Minibinder design against the transposase RayT

The target is the REP element-mobilizing transposase RayT from Xanthomonadaceae.

Target sequence: MTDYRRTLVPGATYFFTVNLADRRATLLVDHIDLLRDAIRYARQRHPFVIDAMVVLPDHLHAIRTLPWGDADFPLRWRLIKTWFSRNLPLGEHRRASRIDKGERGIWQRRYWQHLIRD

Starting minibinder sequence: MSEKELLEKVLKIAEEGKKKGLSKKEVKEKIKKLVEEAYKEKGLKVNPKYIFFDYNNNDKFINLLEIVIKIEQ

Computed backbone of the complex, before any changes:
């Protein structure tokens, strides 16, 4: 059962699921180096730690521990998604059935989170 | 086994491996076996060359432990 979002607890450890919009796509694996670049970009602007991550063709799972004083992981996911989407080859954008070159049409807007540890 | 449970076990293997002084290769091999077994139970074949690690530094051996799964037919 997928929840859209839960209340954030600083210092807690969460499990996240982030999905592509197109269920037939394999973009995350096909462009894994771009995903790594997107994560690096987001970390440089807003430092964070991903404790572990598994990447499947159309979605990823990550474990993150929220820092005290900075629990804005929605911003960090948005930066990752935006960088990845902006740097995809143009042909991939057209397959997403969107004329906009932003993150729309590439990713589902919501993600799943689940508290692991208090 | 759920993907949440899988990732928790992956982290445990990496943390214990660092504590025991295992090489990255040894830890990677343990994690590959775990991942292959988990997805075999789901009827899926995982290509082990798509299981990667990306470490930030020596002090944070598991900070960015990346596993990339390509499902083969």
């Amino acid at each position: 059962m997928t929840d859209y979002r839960r209340t954030l607890v600083p210092g807690a450890t969460y499990f996240f699921t982030v999905n592509l919009a197109d269920r037939r796509a394999t973009l995350l694996v096909d462009h894994i180096d771009l995903l790594r670049d997107a994560i690096r970009y987001a970390r440089q602007r807003h430092p964070f730690v991903i404790d572990a991550m598994v990447v499947l063709p159309d979605h990823l799972h990550a474990i993150r521990t929220l820092p005290w004083g900075d629990a804005d992981f929605p911003l960090r996911w948005r930066l990752i998604k935006t960088w990845f989407s902006r740097n995809l080859p143009l042909g991939e954008h057209r397959r997403a059935s969107r004329i906009d070159k932003g993150e729309r049409g590439i990713w589902q807007r919501r993600y799943w989170q689940h508290l692991i540890r208090d | 086994m759920s993907e949440k449970e899988l990732l928790e076990k992956v982290l445990k293997i990496a943390e214990e491996g660092k504590k025991k002084g295992l090489s990255k290769k040894e830890v990677k091999e343990k994690i590959k076996k775990l991942v292959e077994e988990a997805y075999k139970e789901k009827g899926l074949k995982v290509n082990p060359k798509y299981i990667f690690f990306d470490y930030n530094n020596n002090d944070k051996f598991i900070n960015l432990l990346e596993i990339v799964i390509k499902i083969e037919q």

All structures here are models, and every effect on binding is an estimate drawn from them that no experiment has tested.

1. The binder's V68, on its second strand, rests against the target's helical residues V29 and I32, so what does V68I do? Predicted affinity hardly moves, and the starting design remains the incumbent. I68 meets the same partners, while the binder's L7 picks up the target's F15. This hydrophobic patch seems to accommodate an extra carbon without rewarding it.

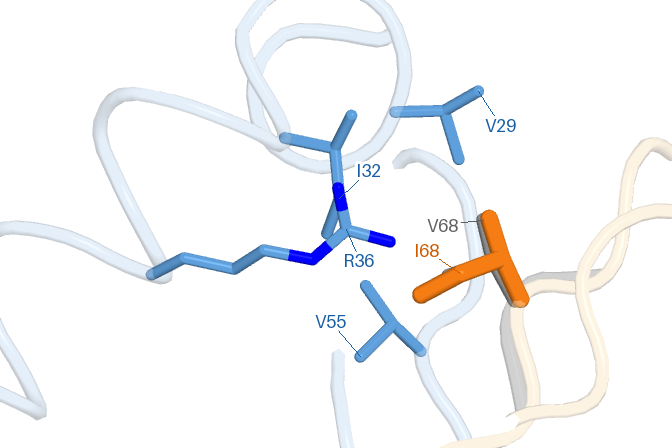
V68I is shown near the target's V29, I32, R36 and V55, with the old side chain gray, the new one orange and target residues blue. These views use one predicted model apiece and draw its polar contacts as dashes; the text counts only contacts that most of the models share.

2. What happens with D54E/L64Y, given that the binder's D54, on its first strand, has no lasting target contact and L64, on its second, lies against the target's I50? The pair is predicted to stabilize the complex and is carried forward. E54 stays clear of the target, Y64 keeps I50, and the binder's L11 loses the target's I63. The aromatic ring may cover I50 better, but neither replacement is tested alone.

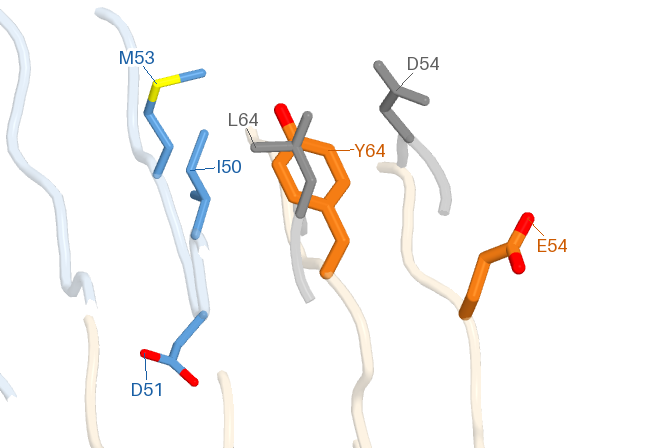
D54E/L64Y is shown with the target's I50, D51 and M53.

3. K70, on the binder's second strand, makes no consistent contact with the target. Does reversing its charge with K70E matter? The variant scores above the incumbent and takes its place. E70 only grazes the target's V29, too little to explain the gain. A longer-range electrostatic effect is possible, since the target is rich in arginine.

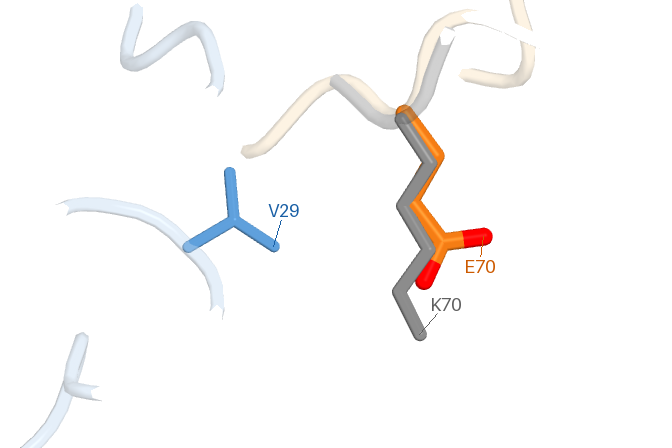
K70E is shown beside the target's V29.

4. At the start of that strand, the binder's N63 brushes the target's V49 and I50. How does N63L fare in this round? It is predicted to diminish binding and is dropped. L63 makes only glancing contact with the target's I50 and D51. Leucine probably gives up the hydrogen-bonding ability of an amide without finding enough hydrophobic surface to compensate.

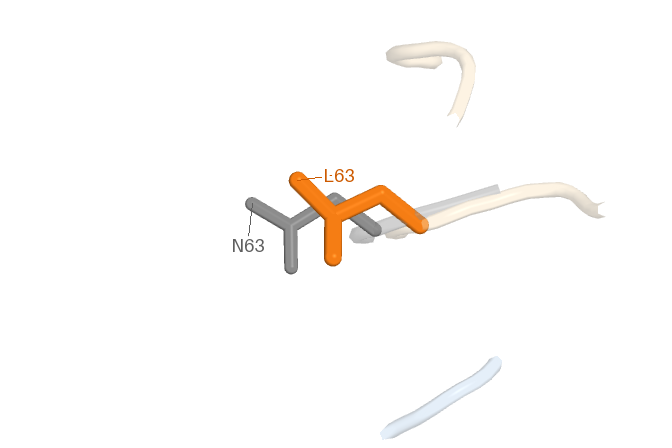
N63L is shown, with no target residue near enough to draw.

5. What follows from K4E/Y39L, when K4 in the binder's first helix lies against the target's F15, H114 and I116, and Y39 in its second helix meets the target's L56? Predicted affinity falls sharply, and the incumbent stays. E4 keeps F15 and hydrogen-bonds to H114 but loses I116, while L39 has no steady partner. The binder's E3 gains hydrogen bonds to the target's H59 and H61, yet these apparently cannot offset the lost packing. Either replacement could be responsible.

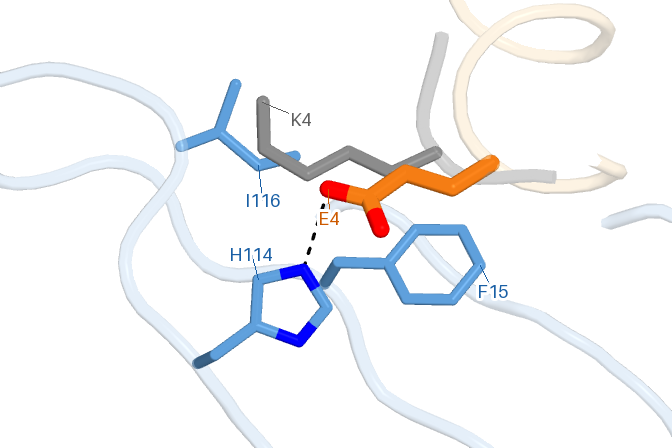
K4E is shown with the target's F15, H114 and I116.

6. In the binder's first helix, E3 sits against the target's F15 and H61, while V68 still meets the target's V29 and I32. What does E3L/V68I bring? The pair scores far below the incumbent and is discarded. L3 retains H61 but loses F15, and I68 keeps both partners. Since V68I was neutral in round 1, suspicion falls on E3L, though the contacts hardly explain so large a drop.

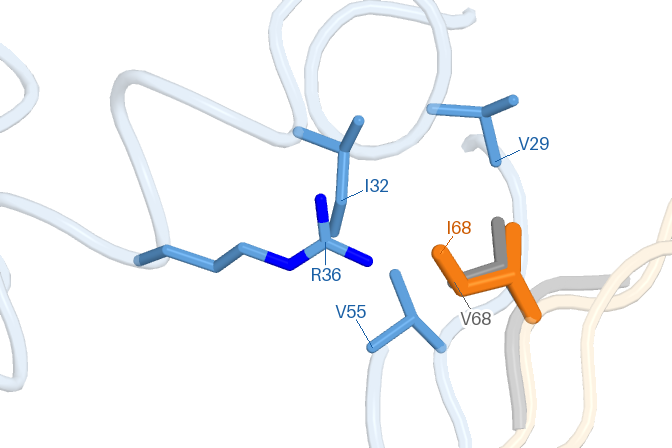
V68I is shown with the target's V29, I32, R36 and V55.

7. E15, farther along the binder's first helix, has no regular partner on the target. Is the charge reversal E15K felt? Predicted binding is essentially unchanged, so E15 stays. K15 finds no partner either, which suggests that charge at this spot matters little to the interface.

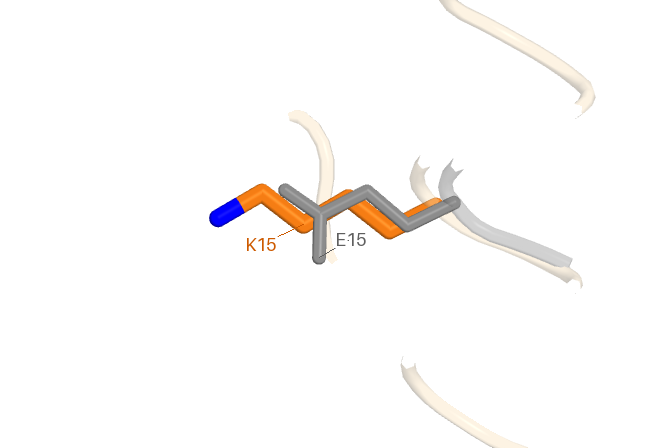
E15K is shown, with no target residue within drawing range.

8. The binder's K4 touches the target's F15, H114 and I116, and its L65, on the second strand, rests on the target's A52 while forming backbone hydrogen bonds with D51 and M53. How does K4F/L65Y compare? It is predicted to destabilize the complex and is not kept. F4 trades H114 for the target's I63, and Y65 loses both A52 and the bond to D51. A bulky ring may disturb the pairing of binder and target strands, although F4 could also contribute.

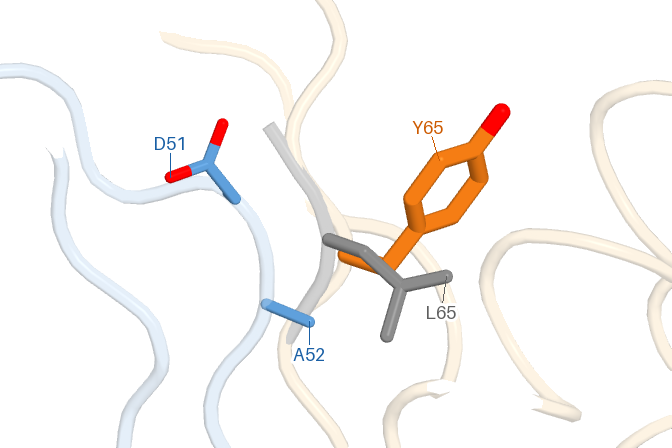
L65Y is shown beside the target's D51 and A52.

9. What if E3D shortens the binder side chain that lies against the target's F15 and H61? The variant scores level with the incumbent, which stays. D3 loses F15 but still touches H61 and now hydrogen-bonds to it. One interaction may offset the other, and losing F15 here is evidently not costly in itself.

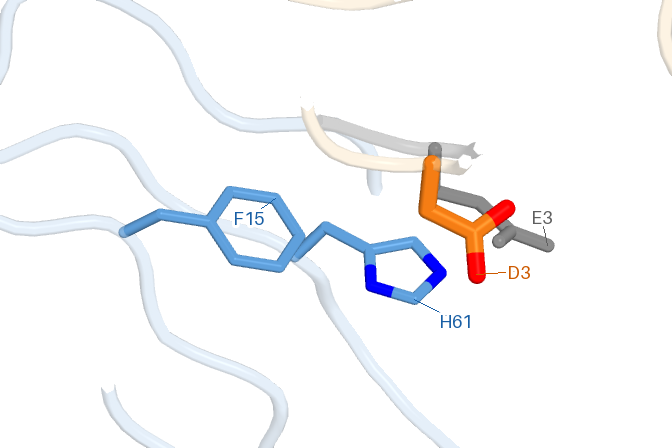
E3D is shown with the target's F15 and H61.

10. Does K4R, which preserves the charge of the binder residue touching the target's F15, H114 and I116, make a difference? Predicted affinity holds steady, and lysine is retained. R4 keeps F15 and H114 but not I116. A long, positively charged side chain seems adequate in either form, and the I116 contact appears dispensable.

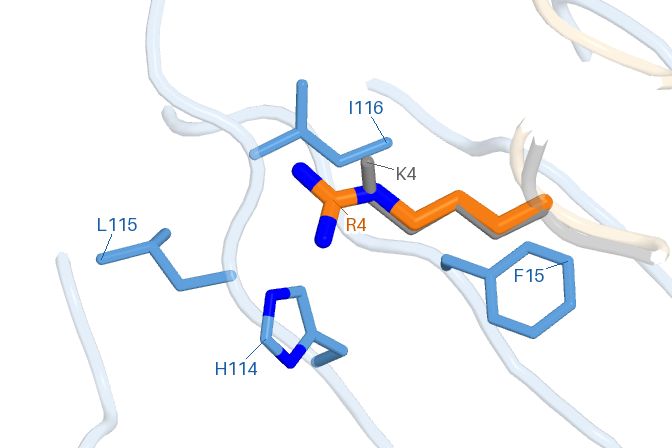
K4R is shown with the target's F15, H114, L115 and I116.

11. What comes of E3L/I71E, with the binder's E3 against the target's F15 and H61, and I71, late in the second strand, against the target's loop residue P57? The pair is predicted to diminish binding greatly and is set aside. L3 keeps both partners this time, whereas E71 has no stable contact. A carboxylate is probably a poor substitute for hydrophobic packing on proline, but E3L also featured in the drop of round 6, so the blame remains uncertain.

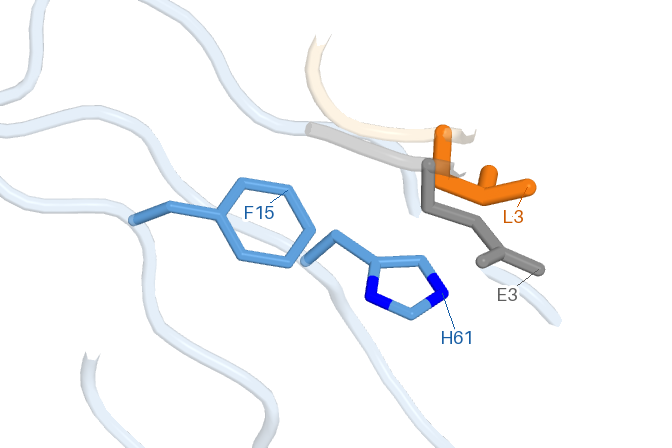
E3L is shown beside the target's F15 and H61.

12. Does V68I, at the binder position facing the target's V29 and I32, behave differently on its own now that the incumbent carries D54E/L64Y/K70E? Again predicted affinity barely shifts, and valine stays. I68 holds the same partners, while the binder's L11 slips off the target's D51. Because this is the incumbent used in round 6, that round's loss now points more firmly to E3L.

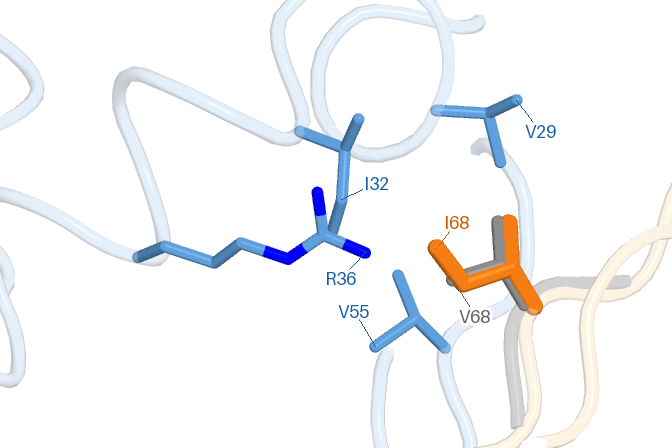
V68I is shown among the target's V29, I32, R36 and V55.

13. Midway along the binder's second strand, I67 lies on the target's V54 and forms backbone hydrogen bonds with M53 and V55. What is the effect of I67W? It is predicted to destabilize the complex severely, so I67 remains. W67 keeps all these interactions and adds packing against M53, so the contacts do not explain the loss. Perhaps the large indole strains a site better suited to a compact, branched side chain.

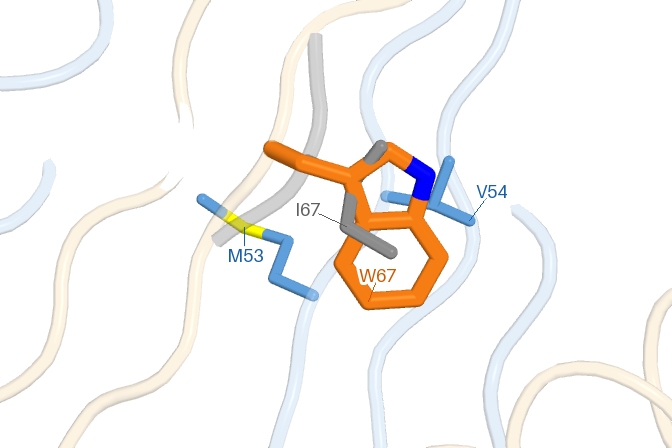
I67W is shown with the target's M53 and V54.

14. Where does N63K/I67K lead, given that the binder's N63 skims the target's V49 and I50, and I67 sits on the target's V54 within the paired strands? It scores far below the incumbent and is dropped. The binder cannot be placed reliably, so no new contacts can be read. A charge against hydrophobic V54 is a plausible cause, but N63K may share the responsibility.

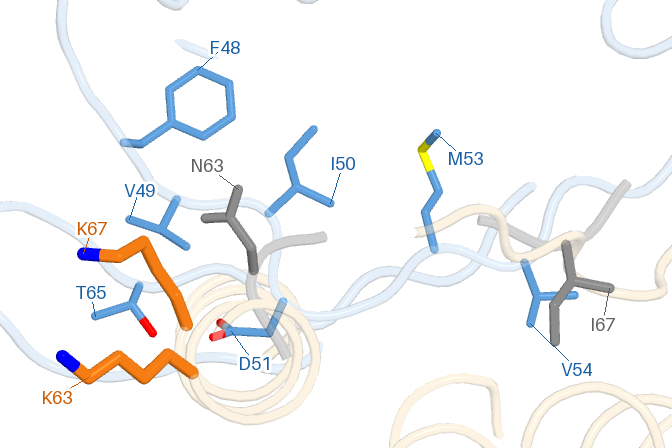
N63K/I67K is laid onto the incumbent's pose, near the target's F48, V49, I50, D51, M53, V54 and T65.

15. The binder's loop residue I62 just reaches the target's D51, while I69, on the second strand, touches the target's V54 and L56 and shares a backbone hydrogen bond with V55. What does trimming both with I62V/I69A do? Predicted affinity rises, and the pair enters the incumbent. V62 still only grazes D51, and A69 keeps the backbone bond but loses the side-chain packing. Less bulk might let the strands settle together, though the contacts show no such benefit and neither replacement can take sole credit.

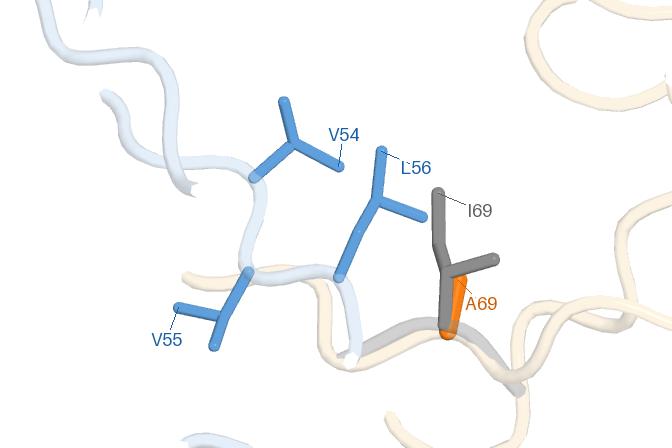
I69A is shown with the target's V54, V55 and L56.

16. L11, in the binder's first helix, lies against the target's D51 and A52. How does the complex respond to L11K? The replacement is predicted to boost binding and is adopted. K11 gives up A52 but packs against D51 and forms a salt bridge with it, likely a better match for an acidic neighbor than leucine offers. The binder's V62 also settles onto D51, and its N63 hydrogen-bonds to the target's R43 through backbone and side chain, although L65 loses its backbone bond to D51.

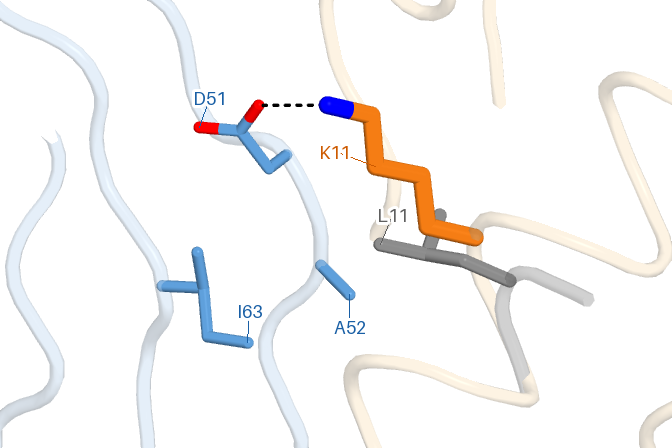
L11K is shown with the target's D51, A52 and I63.

17. What about K4R/L7Y, when the binder's K4 meets the target's F15, H114 and I116, and L7, a helical turn away, nestles among the target's A52, M53, V54, H61, A62 and I63? Predicted affinity falls steeply, and the incumbent stands. No trustworthy arrangement of the complex emerges. K4R alone was neutral on an earlier incumbent, so the likelier cause is tyrosine, whose ring and hydroxyl may not fit this snug, mostly hydrophobic site.

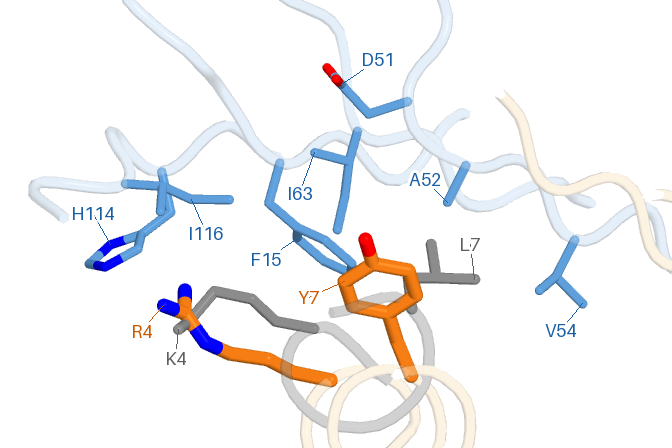
K4R/L7Y is shown with the target's F15, D51, A52, V54, I63, H114 and I116.

18. How does I71V fare at the binder position that rests on the target's P57? It scores about even with the incumbent and is not adopted. V71 still reaches P57, suggesting that a smaller hydrophobic side chain covers the proline well enough.

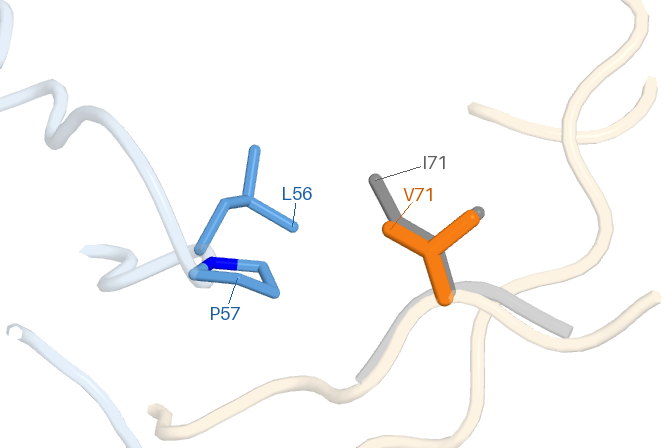
I71V is shown beside the target's L56 and P57.

19. What does E3F do to the binder's contact with the target's F15 and H61? Predicted binding stays much the same, and E3 is kept. F3 holds both partners. Elsewhere, the binder's E8 gains the target's I63, its A69 and I71 gain L56, and its L7 loses M53. A negative charge thus seems unnecessary at position 3, and why leucine fared so poorly remains unexplained.

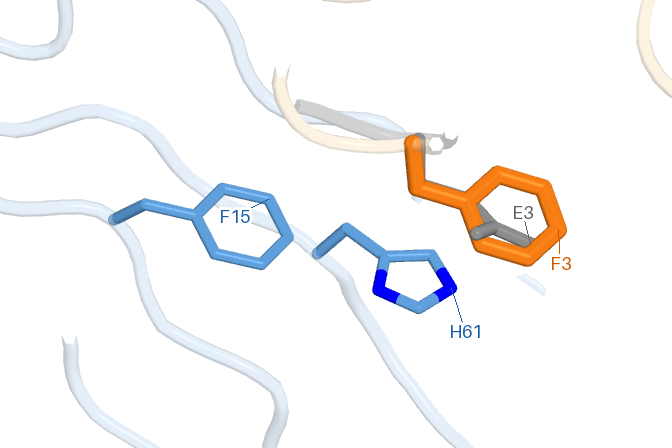
E3F is shown with the target's F15 and H61.

The best design is the incumbent from round 16, carrying L11K/D54E/I62V/L64Y/I69A/K70E. It scores far above the starting design, and its interface is modeled with confidence.

Final sequence: MSEKELLEKVKKIAEEGKKKGLSKKEVKEKIKKLVEEAYKEKGLKVNPKYIFFEYNNNDKFVNYLEIVAEIEQ

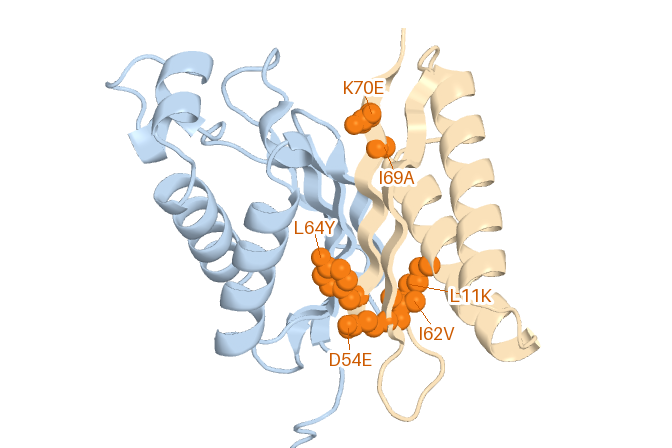
The whole final complex shows the target in pale blue and the binder in pale orange, with side chains that differ from the start as orange spheres.

What, then, does this target want? The predictions favor a binder strand, residues 63 to 69, whose backbone pairs with the target's I50, M53 and V55. Along it they favor moderately sized hydrophobic side chains: L65 on the target's A52, I67 on V54, and valine or isoleucine at 68 on V29 and I32. Valine or isoleucine also suits position 71 against the target's P57. Alanine suffices at 69 and tyrosine fits at 64, though each arrived with a second replacement.

From the binder's helices, the models favor L7 in the hollow around the target's A52, V54 and I63, and lysine or arginine at 4 against F15 and H114. Y39 covers the target's L56, and position 3 accepts glutamate, aspartate or phenylalanine beside H61. Around this core, they favor polar residues: K11 for the target's D51, N63 for R43, E66 (never varied) for R36, and glutamate over lysine at 70.

The predictions argue most directly against tryptophan at binder position 67 and leucine at 63, and by inference against leucine at 3 and tyrosine at 7. K4E, K4F, Y39L, N63K, L65Y, I67K and I71E also deserve caution, although each lost ground only as part of a pair.